The starting design is a 94-residue helical minibinder, modelled against a DUF7674 domain-containing protein from Actinomycetes. Its long fourth helix lies across the target, while helices 2 and 3 and the loop between them supply further contacts.

Target sequence: MIISRAPVGAPSWWPDLLRGNGILADRDGRELAAWTALAGPAAEFPLALRLAALARALAAHLSEVDVEHRRRLFEILERVFVTGSEYDAAAVATGFFEALLNAWDRGFPLRAVWSQLGPESRAYCLAWNELSGMDSPEWMYEGDVGR

Starting binder: DEDEAFLETLDRILRMAASDEPVDLDEAREVRREYRKFGDPADQLERYKAYLRSQGFGSDPGSLDAYNDASVEFAALLEIARQFIYSVVRALLQ

Co-folded model of the target and the binder:
């Protein structure tokens, strides 16, 4: 198994992830400031933590996130699964999607966004449910072809 | 009590990640079922920070540096655990 250190700075796809998602960009700015206050300016913000906070913000403010900007967000995350580094892919999986599933466990209507998840994103969520002992509802299997 | 269970579960994950032996898939499934109960990585960091505060850290200037350092170190351990968990899930998807 390979353990990667956090790269210097935000990933190259970070600005595009937040573009047009003002509520998410504002939350990310507060999270980065809180991390900097805790760890100092030289310590890198672990990407899994940063993505988990973003997923929580999305779940809390779904109605305030434009559908097209939300769609692009999920497309970028899917591309990271397919073509990103191991470090980035692990952070997307265990940070963003596990936080989104955690929000679902607490009442977030995951079904409302499920159609926007790409195939690798859906596969991870299904695998996480199975290995966590959770049943995946029928609608998670519907529309295997995505959109 | 929940804090102890959380820290024990994380310790099991970190020991599995450090081991040269093949992953025992039954153990990995058990640990992951317990791990989901403790939330996403942001929840887990906050849980640890709350634990530190319950132990008296972070409430005065004399302990603030120790609180911050321990929190940052814990975040690094979470990253290791998360990369291991991802590797296990990927292996099972093949």
């Amino acid at each position: 198994m390979i353990i990667s250190r956090a790269p210097v700075g935000a990933p190259s796809w970070w600005p595009d992830l937040l573009r047009g998602n003002g509520i998410l960009a504002d939350r990310d700015g507060r999270e980065l400031a809180a991390w900097t206050a805790l760890a100092g300016p030289a310590a890198e913000f672990p990407l899994a933590l940063r993505l988990a906070a973003l997923a929580r913000a999305l779940a809390a403010h779904l109605s305030e996130v434009d559908v097209e900007h939300r769609r692009r967000l999920f497309e970028i995350l899917e591309r990271v699964f397919v073509t990103g580094s191991e470090y980035d892919a692990a952070a997307v999986a265990t940070g963003f999607f596990e936080a989104l599933l955690n929000a679902w466990d607490r009442g977030f209507p995951l079904r409302a966004v499920w159609s926007q998840l790409g195939p690798e994103s859906r596969a991870y969520c299904l695998a996480w449910n199975e290995l966590s002992g959770m049943d995946s509802p029928e609608w998670m299997y519907e529309g295997d072809v995505g959109r | 009590d929940e804090d102890e269970a959380f820290l024990e579960t994380l310790d099991r994950i970190l020991r599995m990640a450090a081991s040269d032996e093949p992953v025992d898939l039954d153990e990995a499934r058990e640990v992951r079922r317990e791990y989901r109960k403790f939330g996403d990585p942001a929840d887990q960091l906050e849980r640890y920070k709350a634990y530190l505060r319950s132990q008296g850290f972070g409430s005065d200037p004399g302990s603030l540096d120790a609180y911050n350092d321990a929190s940052v170190e814990f975040a690094a351990l979470l990253e290791i655990a998360r990369q291991f968990i991802y590797s296990v899930v990927r292996a099972l998807l093949q």

Helix 4 meets largely nonpolar surface, including the target's Trp35, Leu38 and Tyr124. Helix 2 rests against target Trp128 and Leu131, and the binder's Asp43 pairs with target Arg56 and Arg106. All structures and binding outcomes here are computed predictions, with no assay behind them.

## Candidate 1: Asn68 and Ser87

Introduced into this binder, Asn68 to Tyr and Ser87 to Val have little predicted effect on binding. Both helix 4 positions keep their target partners, Leu38 and Met1 respectively, so the extra nonpolar bulk finds nothing new to touch. The starting design stays.

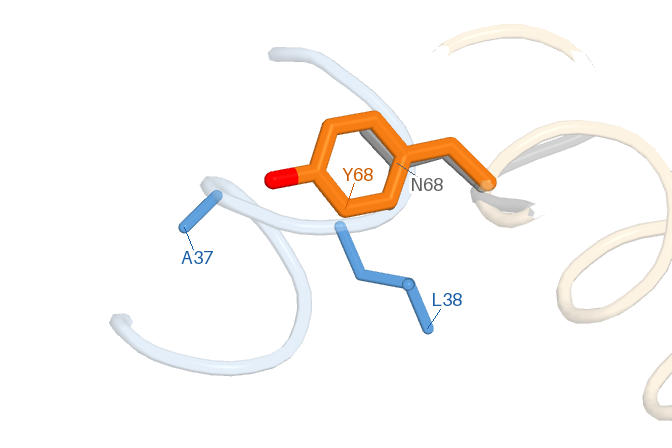
Binder Asn68 to Tyr beside target Ala37 and Leu38, with the old side chain gray, the new one orange and target residues blue. Throughout, dashed lines are the polar contacts of just the one model drawn; a bond that most other predictions lack is treated as absent in the text.

## Candidate 2: Ala75, Ser87 and Arg90

Swapped into the starting design, Ala75 to Ile, Ser87 to Ala and Arg90 to Lys impair predicted binding. On helix 4, Ile75 reaches target Pro46 as well as Trp35, and Lys90 gains a salt bridge to target Glu86, while Ala87 lets go of target Met1. These contacts do not readily explain the decline, and the mutations are dropped.

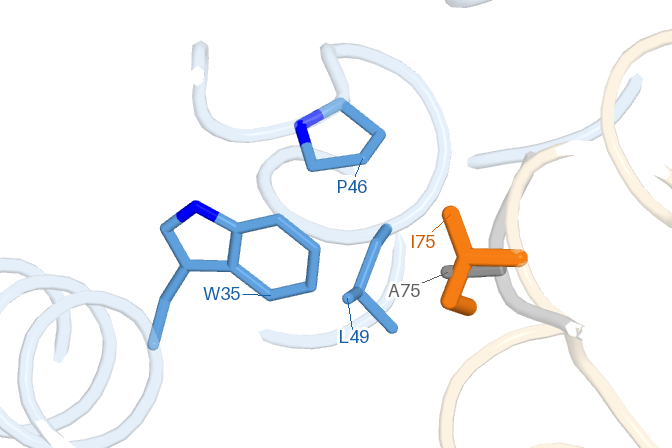
Binder Ala75 to Ile with target Trp35, Pro46 and Leu49.

## Candidate 3: Pro41 and Phe84

On this prediction, Pro41 to Ile and Phe84 to Trp would make binding stronger. At the start of helix 3, Pro41 touches target Ala48, Ala52 and Gly95, whereas isoleucine settles against Ala48 and Leu49. Its branched hydrocarbon plausibly suits that nonpolar patch. On helix 4, Trp84 meets target Met1 just as phenylalanine does. Neither mutation is tested alone, and both carry forward.

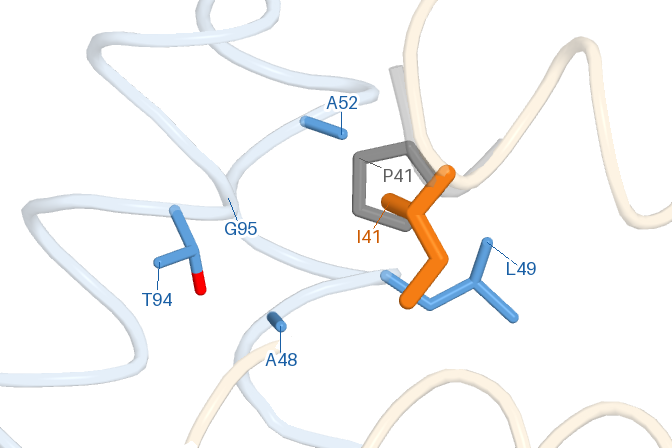
Binder Pro41 to Ile with target Ala48, Leu49, Ala52 and Gly95.

## Candidate 4: Ile85 and Tyr86

Following Ile85 to Val and Tyr86 to Val, modelled binding is reduced. Val85 still touches target Trp128. Next door on helix 4, Tyr86 spans target Ala89, Ala90, Ala93 and Tyr124, but valine reaches only Ala90 and Thr94. Adjacent valines, which are mediocre helix formers, may suit this stretch poorly. Neither is kept.

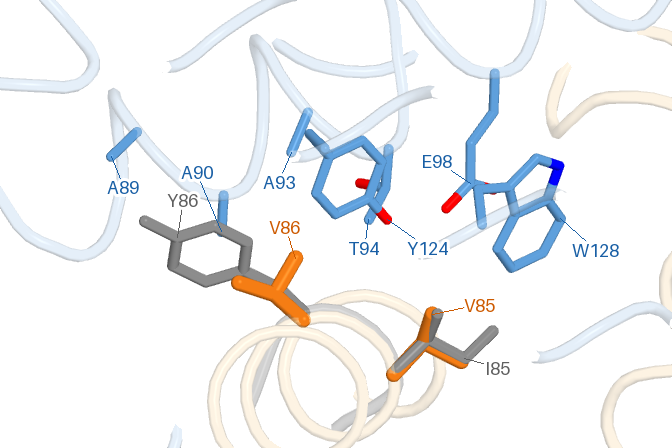
Binder Tyr86 to Val and Ile85 to Val with target Ala90, Thr94, Tyr124 and Trp128.

## Candidate 5: Arg36 and Asp43

With Arg36 to Tyr and Asp43 to Glu, predicted affinity probably stays level with the best design so far. On helix 2, Arg36 forms a salt bridge to target Asp105 and hydrogen bonds to Asn129 and Ser132, while tyrosine simply rests against target Glu98. Glu43 preserves the negative charge facing target Arg56 and Arg106. The contacts leave it unclear why losing the Arg36 network shows no net cost. Both mutations are set aside.

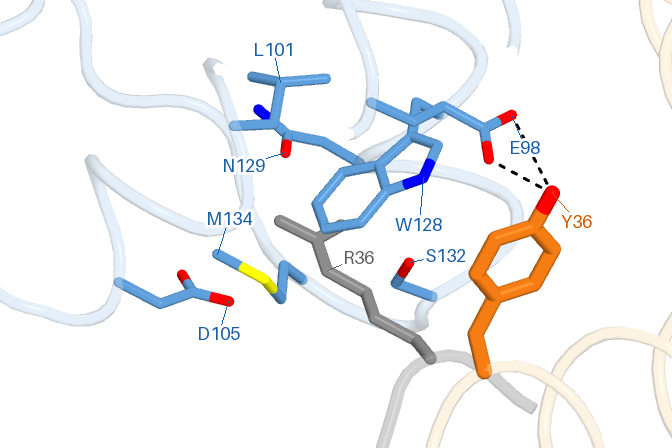
Binder Arg36 to Tyr with target Glu98, Asp105, Trp128, Asn129 and Ser132.

## Candidate 6: Trp84 and Tyr86

Introducing Trp84 to Phe and Tyr86 to Gly leaves computed binding about the same. Phe84 still meets target Met1, but Gly86 only grazes target Thr94 and Tyr124. New salt bridges, from binder Arg29 and Arg90 to target Glu130 and Glu86 respectively, may compensate. Neither mutation is kept, but the result suggests that losing the ring cannot alone explain candidate 4.

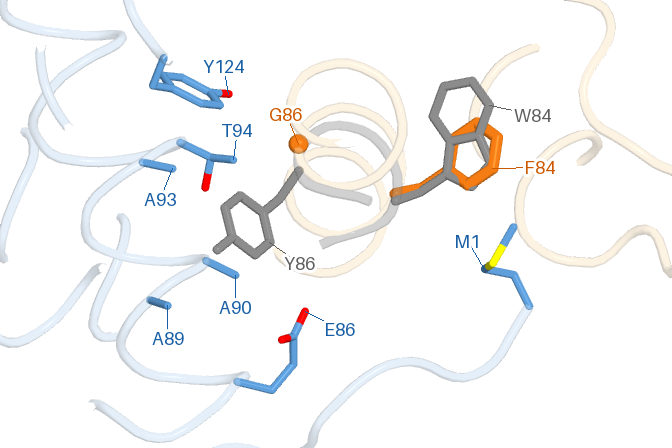
Binder Tyr86 to Gly and Trp84 to Phe with target Met1, Ala90, Thr94 and Tyr124.

## Candidate 7: Arg32, Pro61 and Arg82

Swapped into the best design so far, Arg32 to Phe, Pro61 to Gly and Arg82 to Tyr boost predicted binding. On helix 2, Phe32 keeps arginine's contacts with target Trp128 and Leu131 and adds Ser132. An aromatic ring plausibly suits this greasy surface better than a charged group does.

On helix 4, Tyr82 stays against target Thr94 but gives up a hydrogen bond to its backbone and a salt bridge to target Glu98. Position 61 has no lasting target contact either way. The credit belongs to the set, and all three carry forward.

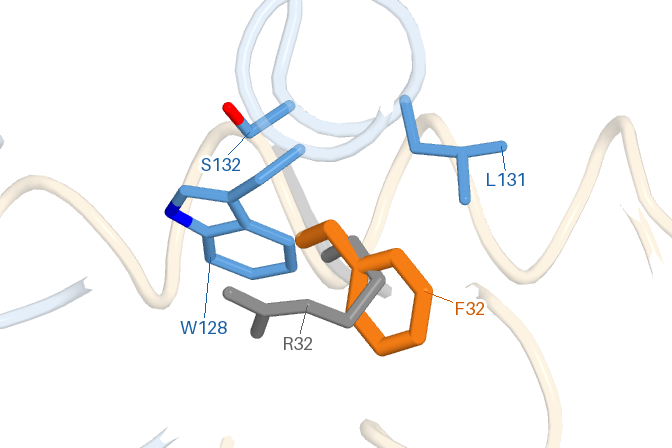
Binder Arg32 to Phe with target Trp128, Leu131 and Ser132.

## Candidate 8: Arg29, Phe32 and Asp40

By this prediction, Arg29 to Asn, Phe32 to Val and Asp40 to Tyr would weaken binding. Asn29 on helix 2 loses the salt bridge to target Glu130, and Tyr40 in the loop loses the one to target Arg56, despite touching more residues. Val32 keeps the same partners with a smaller side chain. Lost charge pairing may explain the decline, and the set is discarded.

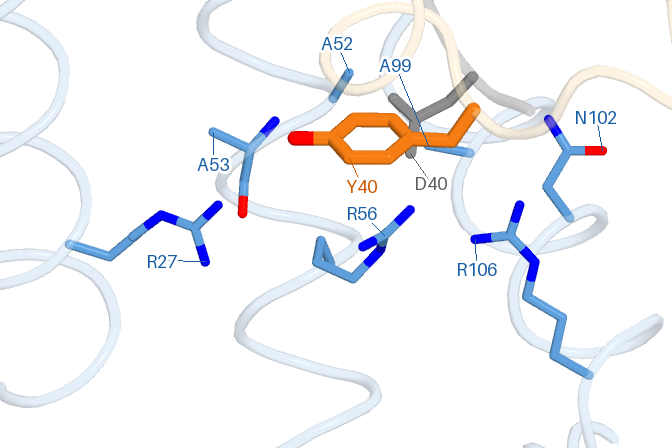
Binder Asp40 to Tyr with target Ala52, Arg56, Ala99 and Asn102.

## Candidate 9: Ala76 and Tyr86

After Ala76 to Gly and Tyr86 to Phe, modelled binding is essentially unaltered. Position 76 on helix 4 does not engage the target in either form. Phe86 keeps tyrosine's partners and adds target Phe81, suggesting that the hydroxyl is dispensable. Neither mutation is adopted.

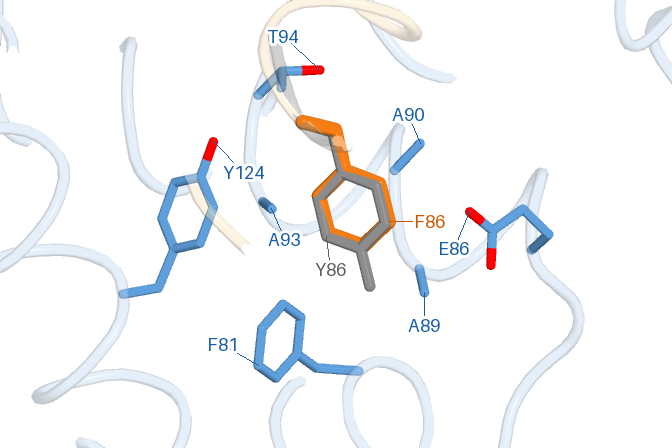
Binder Tyr86 to Phe with target Phe81, Ala89, Ala90, Ala93 and Tyr124.

## Candidate 10: Ile85, Tyr86 and Leu92

The variant with Ile85 to Val, Tyr86 to Phe and Leu92 to Gln probably matches the best design so far in predicted affinity. Along helix 4, Val85 still touches target Trp128, Gln92 still touches target Leu131, and Phe86 again adds target Phe81. Valine at 85 thus seems tolerable with this neighbour, though nothing carries forward.

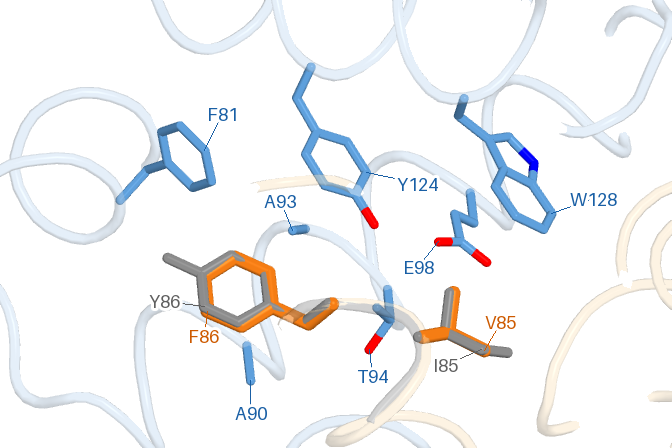
Binder Tyr86 to Phe and Ile85 to Val with target Phe81, Tyr124 and Trp128.

## Candidate 11: Arg29, Asp43 and Val89

When introduced together, Arg29 to Leu, Asp43 to Pro and Val89 to Ala impair predicted binding. Leu29 cannot pair with target Glu130, and Pro43 forfeits the salt bridges to target Arg56 and Arg106. On helix 4, Val89 nestles against target Tyr124, Ala127 and Leu131, a patch alanine hardly reaches. Any of these losses could matter, and the mutations are dropped.

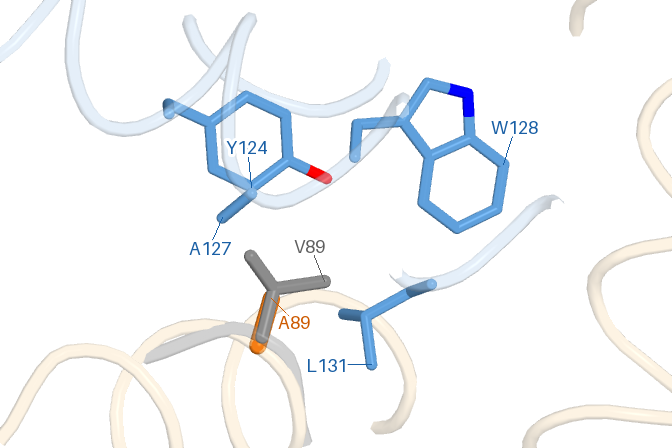
Binder Val89 to Ala with target Tyr124, Ala127, Trp128 and Leu131.

## Candidate 12: Phe57 and Tyr86

Placed in the best design so far, Phe57 to Ile and Tyr86 to Phe do not appreciably alter computed binding. Loop position 57 stays off the interface, and Phe86 once more picks up target Phe81 without evident benefit. Neither is retained.

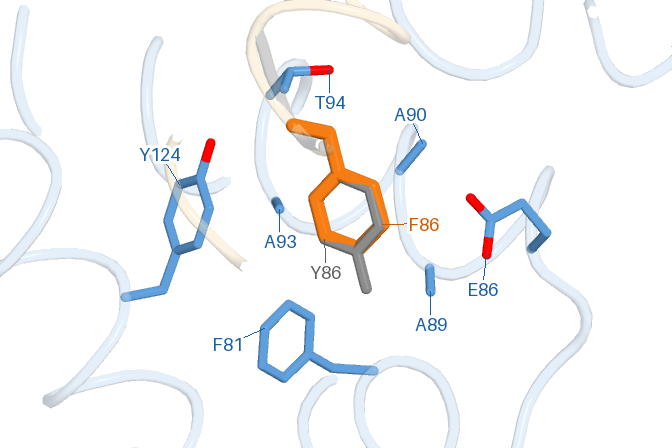
Binder Tyr86 to Phe among target Phe81, Ala90, Ala93 and Tyr124.

## Candidate 13: Leu64 and Ala66

On this prediction, Leu64 to Gln and Ala66 to Glu would make little difference to binding. Both add polarity early in helix 4, and neither position holds a target contact before or after. The design stays as it is.

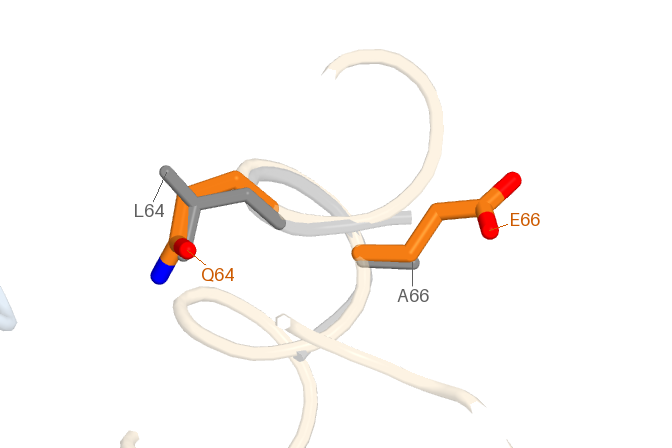
Binder Leu64 to Gln and Ala66 to Glu, with no target residue near enough to draw.

## Candidate 14: Arg36, Asp40 and Val72

Following Arg36 to Ile, Asp40 to Tyr and Val72 to Trp, predicted binding is sharply reduced. Ile36 and Tyr40 lose the salt bridges to target Asp105 and Arg56, and binder Arg29 loses its bridge to target Glu130. On helix 4, bulky Trp72 trades target Leu38 for Ala43.

Since candidate 5 tolerates replacing Arg36, the accumulated losses or a poor tryptophan fit seem likelier causes than that arginine's absence alone. The set is discarded.

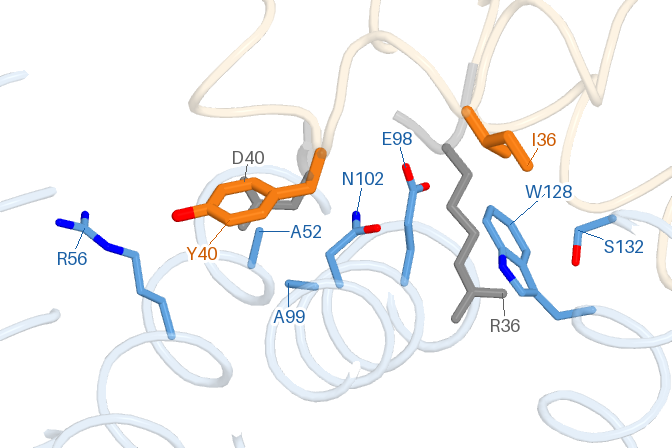
Binder Arg36 to Ile and Asp40 to Tyr with target Arg56, Asn102, Trp128 and Ser132.

## Candidate 15: Phe6 and Glu8

With Phe6 to Met and Glu8 to Ala, expected affinity probably remains level with the best design so far. Both sit on helix 1, away from the target, and neither is kept.

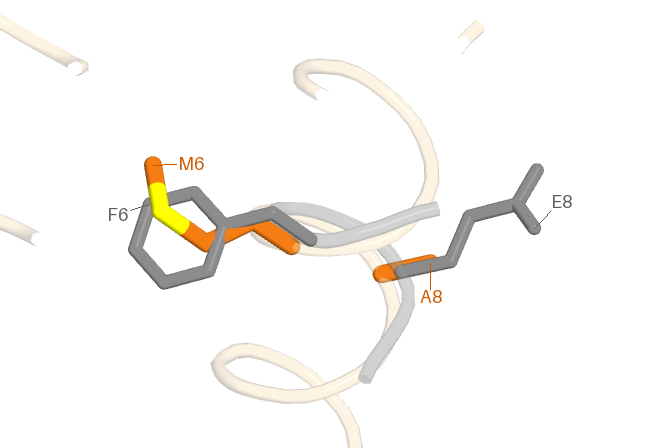
Binder Phe6 to Met and Glu8 to Ala, with no target residue close enough to show.

## What this target wants

The best design overall is candidate 7, predicted to bind far better than the start, with a confidently modelled interface. It carries Arg32 to Phe, Pro41 to Ile, Pro61 to Gly, Arg82 to Tyr and Phe84 to Trp.

Final binder: DEDEAFLETLDRILRMAASDEPVDLDEAREVFREYRKFGDIADQLERYKAYLRSQGFGSDGGSLDAYNDASVEFAALLEIAYQWIYSVVRALLQ

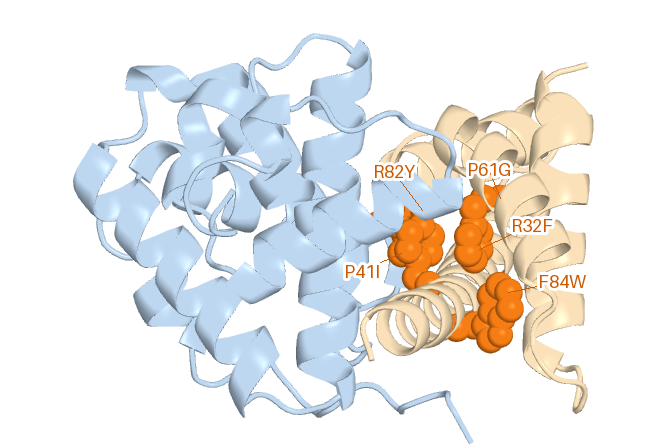
The final complex, with the target pale blue, the binder pale orange and side chains that differ from the start as orange spheres.

The predictions favor nonpolar side chains on the target's nonpolar patches: an aromatic at binder position 32 against Trp128 and Leu131, isoleucine at 41 against Ala48 and Leu49, and valine at 89 against Tyr124, Ala127 and Leu131. They also favor complementary charges, with binder Arg29 facing target Glu130, Asp40 facing target Arg56, and an acid at 43 facing target Arg56 and Arg106. Because the mutations come in groups, each preference is an inference.

Binder position 86 accepts either ring tried, and even glycine in one setting, while candidates that alter only positions off the interface change little. The predictions disfavor combinations that strip away several salt bridges, put tyrosine at 40 or tryptophan at 72, shrink Val89, or place valines at both 85 and 86.